Mutations in a minibinder against a pyridoxamine 5'-phosphate oxidase domain protein

The site posed a problem of mixed chemistry: a binder had to cover aromatic and aliphatic side chains spread over helices, strands and loops, while accommodating the charged, mostly basic residues among them. The target was a pyridoxamine 5'-phosphate oxidase N-terminal domain-containing protein from Actinomycetes, and the binder was a helical miniprotein of 63 residues. All structures and binding outcomes here were predicted by computer, and none was measured.

Target sequence: MAFTDDPDGDRFFALRTFRADGTPVVTTIWLAPADGRWYGYTPARSWKVRRIEQDPRVEVARSTFAGTPTGTWQPGTARILPSHRLRVARRAMTAKYGAEFRVFVLVTLLGRFRRNGGPAVGLEIEVSGDLPLLRR

Starting binder: FPGPPLNDIRFIVAQMLDFPEARRLKRLPPAIRRVLDRGEDAQEVLEKMSAEEVEEVMREYLR

In silico complex, binder last:
Amino acid sequence: MAFTDDPDGDRFFALRTFRADGTPVVTTIWLAPADGRWYGYTPARSWKVRRIEQDPRVEVARSTFAGTPTGTWQPGTARILPSHRLRVARRAMTAKYGAEFRVFVLVTLLGRFRRNGGPAVGLEIEVSGDLPLLRR
Amino acid sequence: FPGPPLNDIRFIVAQMLDFPEARRLKRLPPAIRRVLDRGEDAQEVLEKMSAEEVEEVMREYLR
Repeated sequence: MAFTDDPDGDRFFALRTFRADGTPVVTTIWLAPADGRWYGYTPARSWKVRRIEQDPRVEVARSTFAGTPTGTWQPGTARILPSHRLRVARRAMTAKYGAEFRVFVLVTLLGRFRRNGGPAVGLEIEVSGDLPLLRR
Repeated sequence: FPGPPLNDIRFIVAQMLDFPEARRLKRLPPAIRRVLDRGEDAQEVLEKMSAEEVEEVMREYLR
């Protein structure tokens, strides 16, 4: 019973990024695997994107939705994908998150008319080790 | 009742709030407003909110 599925499964990861002064910030993110790398999809104007633009070092761990790590932190490097590669991230995210990812895309698109932080960007993360994930 | 779909919706809302101008949203639940005003993460607050409350935040973002 204690070894049954985590209710959040492998859907959420804690992502550690760094401010210019080196202060770590932990946020929760969706990550989907493809071709030996991990992909995220996030608003371009988010705080995490700004931090990655200044410092591409990251640390990643499997996590609950609330951001409590449930796995080992692994160091990695994040980059912001150029717009012509955004479909790589969308493809990986659709494969893992399905309908929920499509809702995210729709909300992001509709929010552009209101108050949102602009379009989404893809994140590509290379992790030094394997992220410990639940089996697929 | 299954948890993962609601936490996915909560996650989407959390991403919608993670930007500098989110403090300009007017009609947010008080707990969310307090978190944004303090520059804190909304995930813990969203985890405790009902589906109806989460939907209201999404609706305000899209308003």

Each variant was made from the best design so far, called the parent, and compared with it. Mutations always refer to the binder, and target residues are identified as such.

1. F11V shortened a helix 1 side chain that lay against target F12, T28, I29, W30 and F65. The mutation was predicted to be tolerated, and the parent was kept. Valine still reached the aromatic residues but lost target T28 and I29, while binder P4 and P5 gained contact with target E100. Packing against the aromatics may have been the more important part of this position's role.

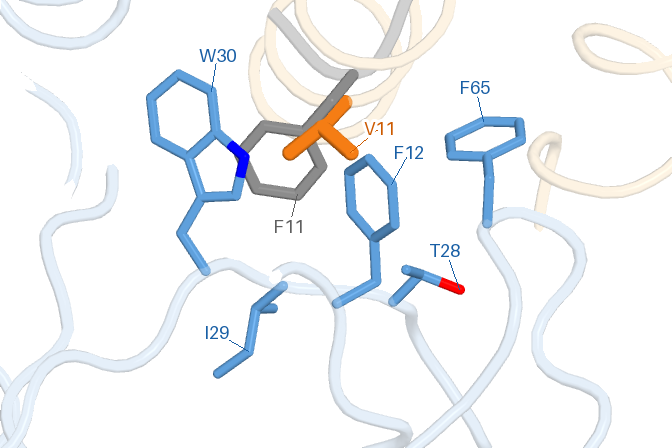
F11V beside target F12, T28, I29, W30 and F65, with the old side chain gray, the new one orange and target residues blue. Here and below, any dashes link polar atoms that lie close in one sampled model; the text follows the consensus of the predictions, so the two can differ.

2. M58I replaced a helix 5 methionine that rested on target V107. The variant scored about level with the parent and was not carried forward. Isoleucine made no consistent target contact, which suggested that the methionine's contact contributed little.

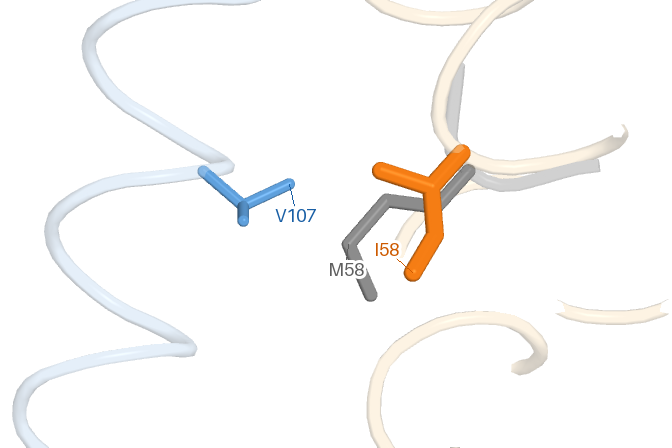
M58I near target V107.

3. Q15W put a large aromatic ring in helix 1, where glutamine had hydrogen-bonded to target K48 and touched target F104. Predicted affinity was essentially unchanged, so glutamine stayed. Tryptophan bonded to the backbone of target Y41 and spread across target T42, P43, F104, T108 and A120. The broader packing may only have offset the loss of the lysine bond and of contacts elsewhere.

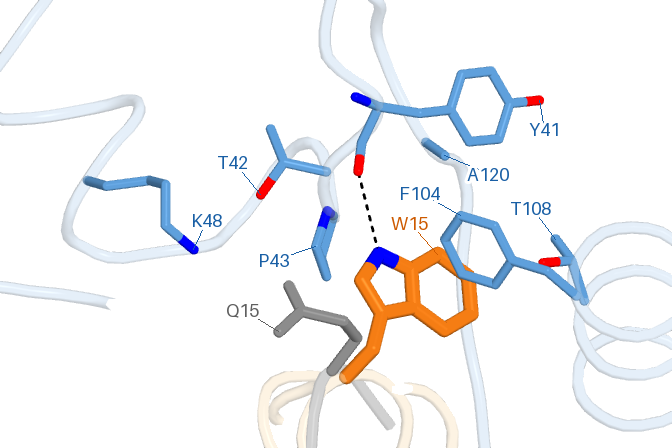
Q15W among target Y41, P43, K48, F104 and T108.

4. P20F changed a helix 2 proline that sat against target W47 and R50. This was predicted to destabilize the complex severely, and the variant was dropped. It could not be placed reliably on the target, so its contacts were unknown. The phenyl ring may have been too bulky, or proline may have been needed to shape the start of the helix.

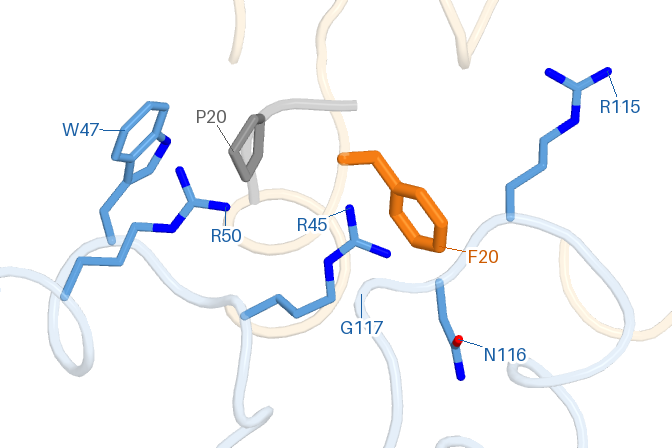
P20F laid onto the parent's pose, near target R45, W47, R50 and N116.

5. D8P removed a helix 1 aspartate that formed a salt bridge with target R11 and touched target W30 and the like-charged E100. The variant scored below the parent and was set aside. No dependable binding geometry emerged. Proline cannot pair with arginine and lacks a backbone NH, so either the lost charge or a disturbed helix could have been responsible.

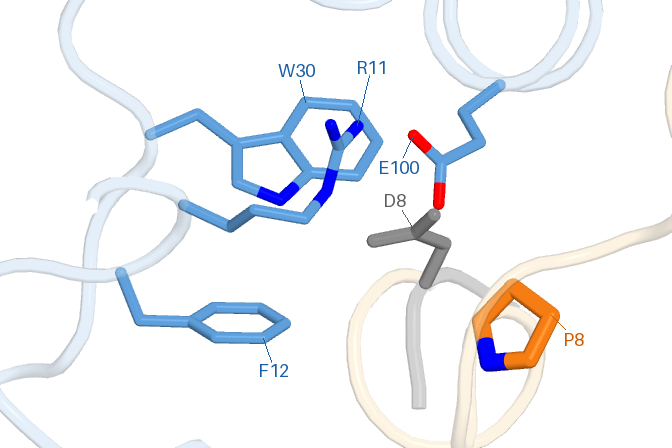
D8P with target R11, F12, W30 and E100.

6. R63M altered the binder's last residue, which had a backbone hydrogen bond to target R114. The change was predicted to be neutral and was not retained. Methionine only grazed target R112 and R115, and binder Y61 lost contact with target V107 and G111. The exact arrangement of this end seemed to matter little.

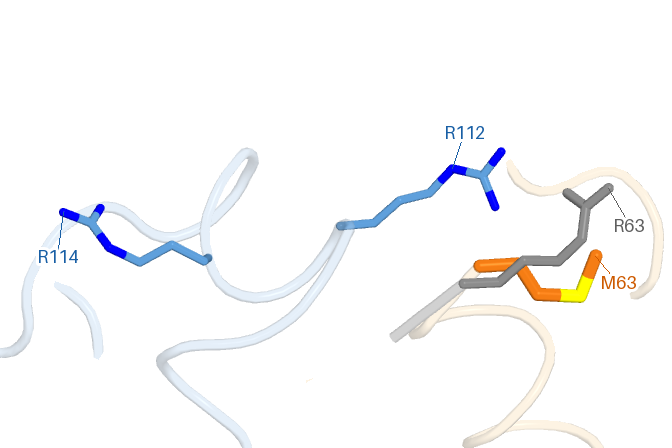
R63M near target R112 and R114.

7. E47D shortened by one methylene a helix 4 glutamate that touched target F65. Predicted affinity was higher, and the variant became the parent. Aspartate kept that contact and also met target A66. With the charge unchanged, the gain probably came from a shorter, less flexible side chain fitting this target loop more closely.

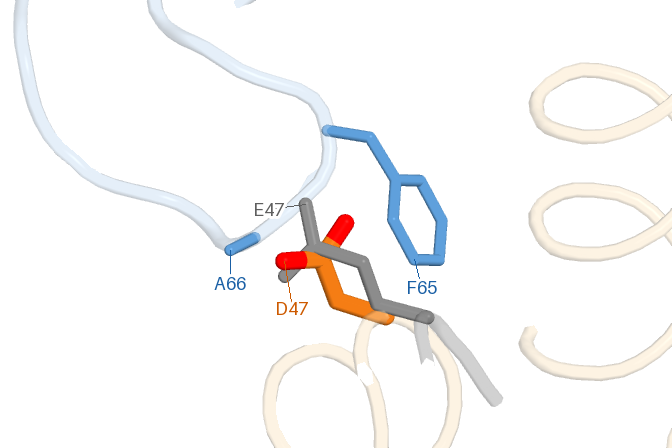
E47D beside target F65 and A66.

8. R10G stripped away a helix 1 side chain that lay on target F65. The mutation was predicted to be damaging, and arginine was kept. Glycine scarcely reached the ring, and the salt bridge from binder E21 to target R45 disappeared. Reduced packing and glycine's poor helix propensity were both plausible causes.

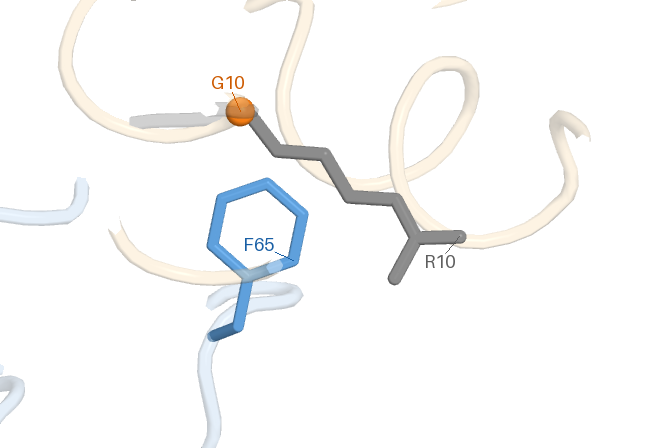
R10G next to target F65.

9. F11M exchanged the ring that contacted target F12, T28, I29, W30 and F65 for a flexible thioether chain. Predicted affinity hardly moved, leaving the parent in place. Methionine reached all the same residues. Together with the valine result, this suggested that the pocket accepted varied hydrophobic shapes and did not require an aromatic partner.

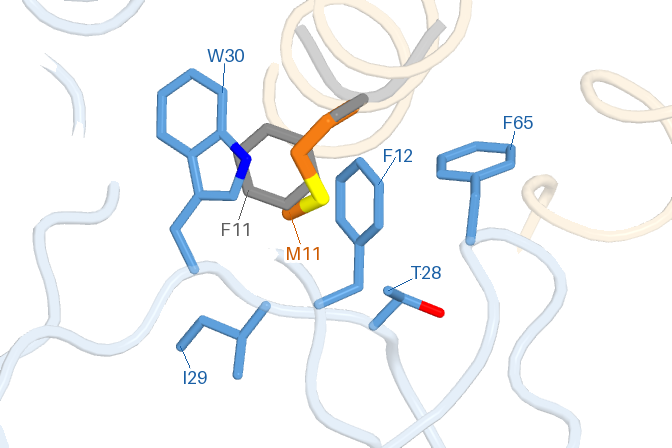
F11M among target F12, T28, I29, W30 and F65.

10. D47W placed an indole where the binder's aspartate met target F65 and A66. It scored below the parent, which kept its aspartate. Tryptophan touched the same residues, while binder Q43 left target A66 and bonded to the backbone of target T28. The extra bulk may have displaced this neighbor without adding useful packing.

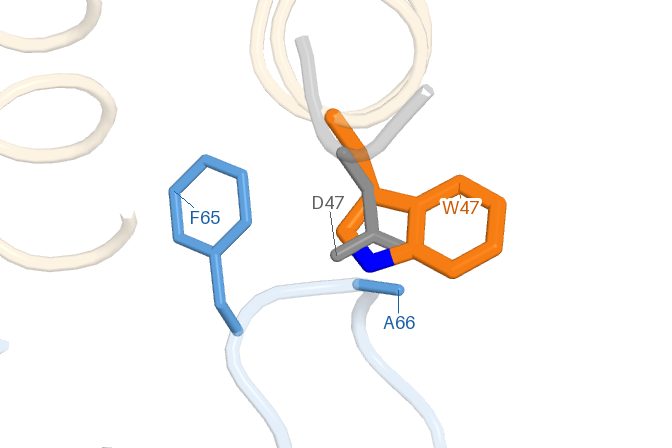
D47W beside target F65 and A66.

11. D8Y substituted tyrosine for the aspartate that paired with target R11 and lay against target W30 and E100. Predicted affinity was lower, and the variant was discarded. Tyrosine preserved the packing and bonded to the backbone of target E100, but the salt bridge was gone. That ion pair appeared to be worth more than relief from the nearby like charge.

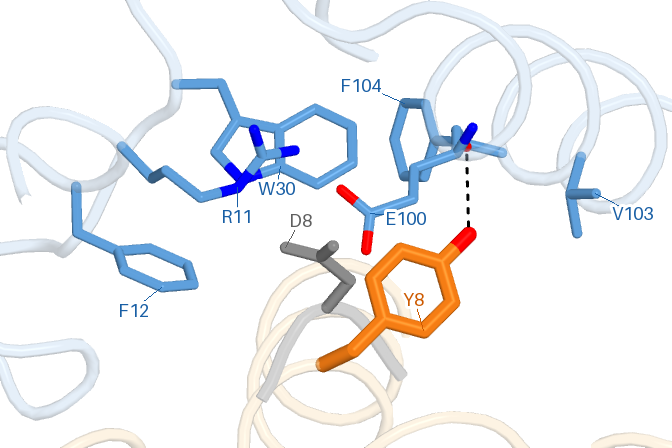
D8Y with target R11, W30, E100, V103 and F104.

12. L46D introduced a carboxylate in helix 4, where leucine leaned on target F65. The variant scored far below the parent and went no further. Its position on the target was uncertain. A charge beside the phenyl ring would be costly to desolvate, and losing leucine may also have weakened the binder's own fold.

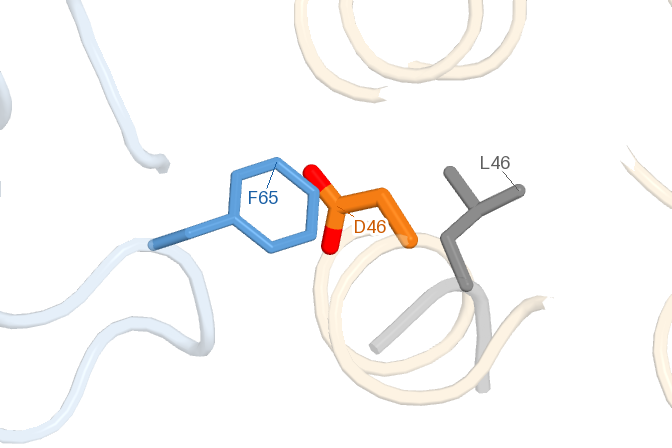
L46D superimposed on the parent's pose, with target F65.

13. L46E put a longer acid in place of the same leucine at target F65. This too was predicted to be severely damaging, and leucine remained. Again there was no reliable bound structure. Because glutamate suits helices better than aspartate does, the shared outcome pointed to the exchange of a hydrocarbon for a charge as the likelier cause.

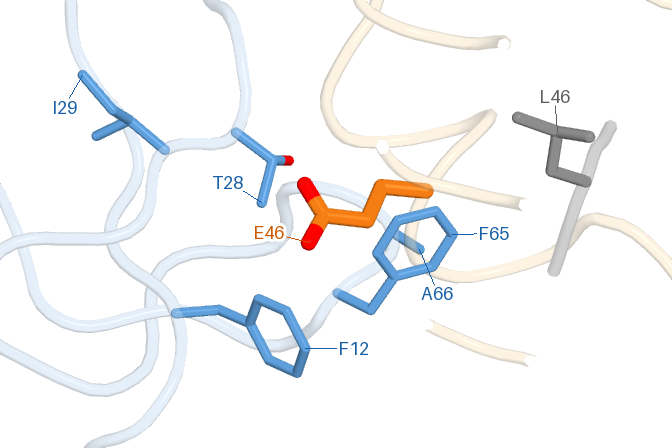
L46E laid onto the parent's pose, near target F12, T28, I29, F65 and A66.

14. N7Y enlarged a helix 1 asparagine that touched target F12 and F65. The mutation was predicted to destabilize the complex and was not kept. Tyrosine contacted the same rings, so the contacts did not explain the decline, although a small polar residue may simply have fitted better.

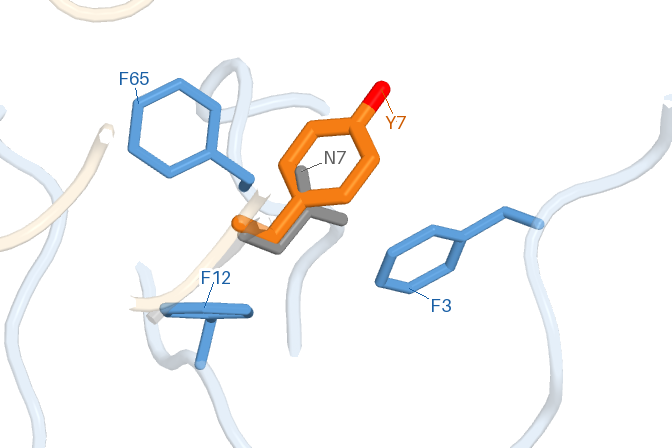
N7Y near target F3, F12 and F65.

15. P4M+M58L changed a proline in the N-terminal loop and the helix 5 methionine, neither of which held a consistent target contact in this parent. Predicted affinity was much higher, and both mutations passed into the new parent. Binder M4 lay against target E100 and V103, whereas L58 only brushed target V107. Binder F1 also reached target V103, and binder F19 met target P43 and S46. New packing by the N-terminal loop was a plausible explanation, but neither mutation was tested alone.

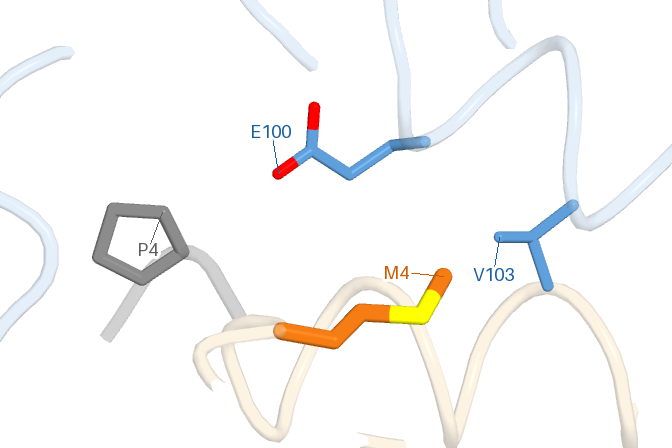
P4M with target E100 and V103, the old binder laid onto the new pose.

16. R10I put a branched hydrocarbon in place of the arginine lying on target F65. The variant scored far below the parent and was rejected. Isoleucine still touched the ring, but binder F11 no longer did. Since glycine had also fared poorly, the position seemed to suit a long, helix-friendly side chain, and branching near the backbone may have upset the neighboring packing.

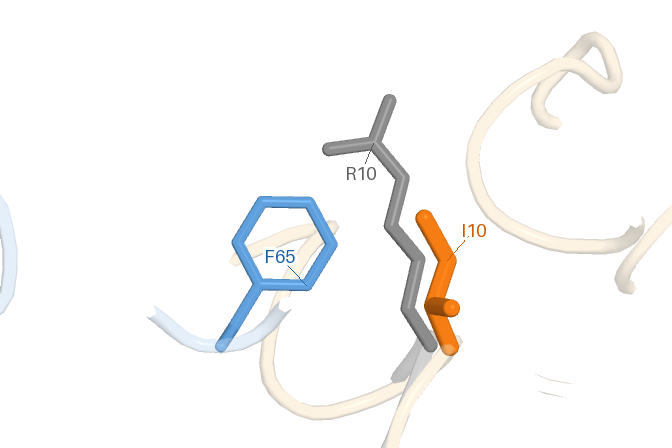
R10I next to target F65.

17. D8I+E21L removed two binder acids: D8, paired with target R11 beside target W30 and E100, and E21 in helix 2, paired with target R45 and touching target N116. The combination was predicted to destabilize the complex strongly, and both acids were retained. Isoleucine kept the packing without the salt bridge, and leucine found no lasting contact. Lost charge pairing was the likely cost, though its division between the positions was unresolved.

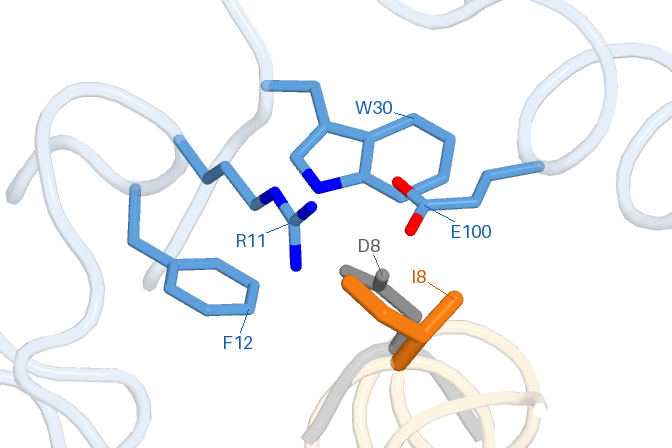
D8I with target R11, F12, W30 and E100.

18. L46Y+Y61D replaced the leucine on target F65 and a helix 5 tyrosine that contacted target R112 and F113 and hydrogen-bonded to target N116. Predicted affinity was far lower, so the parent stood. Binder Y46 still met target F65, and D61 bonded to the backbone of target R112 and F113, but binder F19 lost target P43, R45 and S46. The interface may have shifted unfavorably, and neither mutation could be blamed separately.

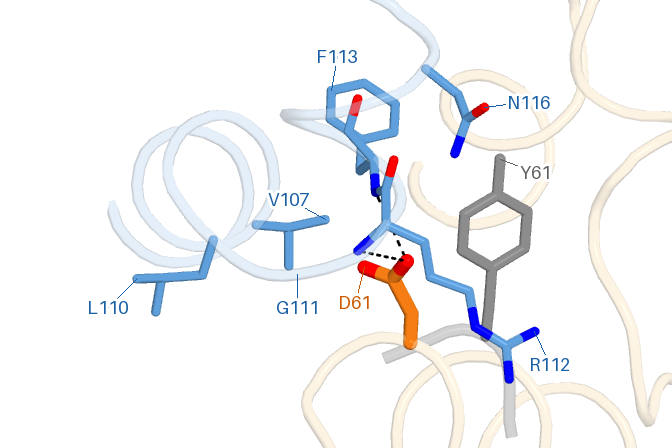
Y61D among target V107, G111, R112, F113 and N116.

19. D41P changed an aspartate in the loop before helix 4 that only skimmed target V25, V26 and T27. The mutation was predicted to be advantageous and was carried forward. Proline settled against target V25 and T27, and binder Q15 bonded to the backbone of target T28, although binder F19 lost some packing. A nonpolar ring probably suited this strand surface better than a carboxylate, and it may also have stiffened the loop.

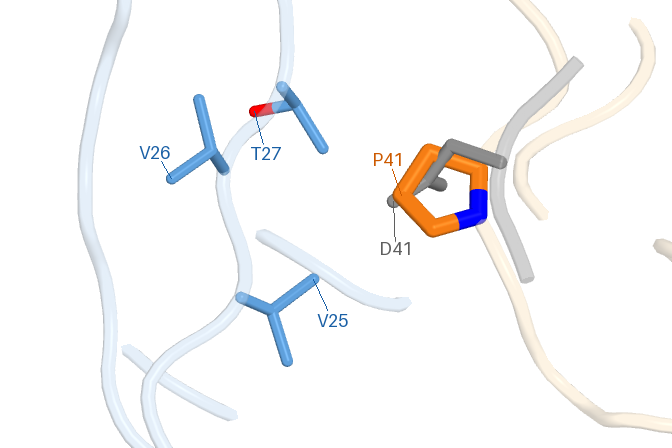
D41P beside target V25, V26 and T27.

The best design overall was variant 19, which carried P4M+D41P+E47D+M58L. Its predicted affinity was far higher than that of the starting binder, and its interface was modelled with confidence.

Final binder: FPGMPLNDIRFIVAQMLDFPEARRLKRLPPAIRRVLDRGEPAQEVLDKMSAEEVEEVLREYLR

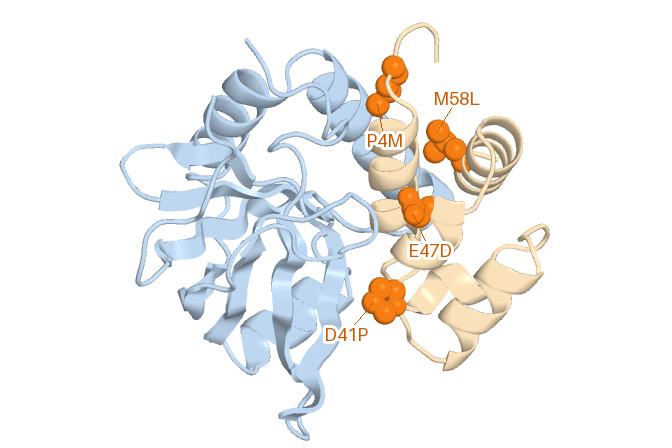
The whole final complex, with the target pale blue, the binder pale orange and side chains that differ from the start as orange spheres.

The predictions favored a hydrophobic center on binder helix 1. Position 11 sat among target F12, W30 and F65, where phenylalanine, methionine and valine served about equally, while binder I12 and M16 covered target F104 and V107. Around target F65 the preferences were narrower: asparagine at binder position 7, arginine at 10, leucine at 46 and the short aspartate at 47. At the edges, the predictions favored proline at 41 against target V25 and T27, and methionine at 4 together with leucine at 58 along the target helix bearing V103 and V107.

They also favored keeping acids opposite the target's basic residues. The evidence was clearest for binder D8 with target R11. Binder E21, paired with target R45, was changed only in combination, and binder D18, paired with target K48, was never varied. The changes to avoid, by these predictions, were an acid at binder position 46, phenylalanine for the proline at 20, glycine or isoleucine at 10, loss of the aspartate at 8, and large aromatics at 7 or 47. Covering more surface was not enough in itself, as tryptophan at 15 reached farther across the target with no predicted gain.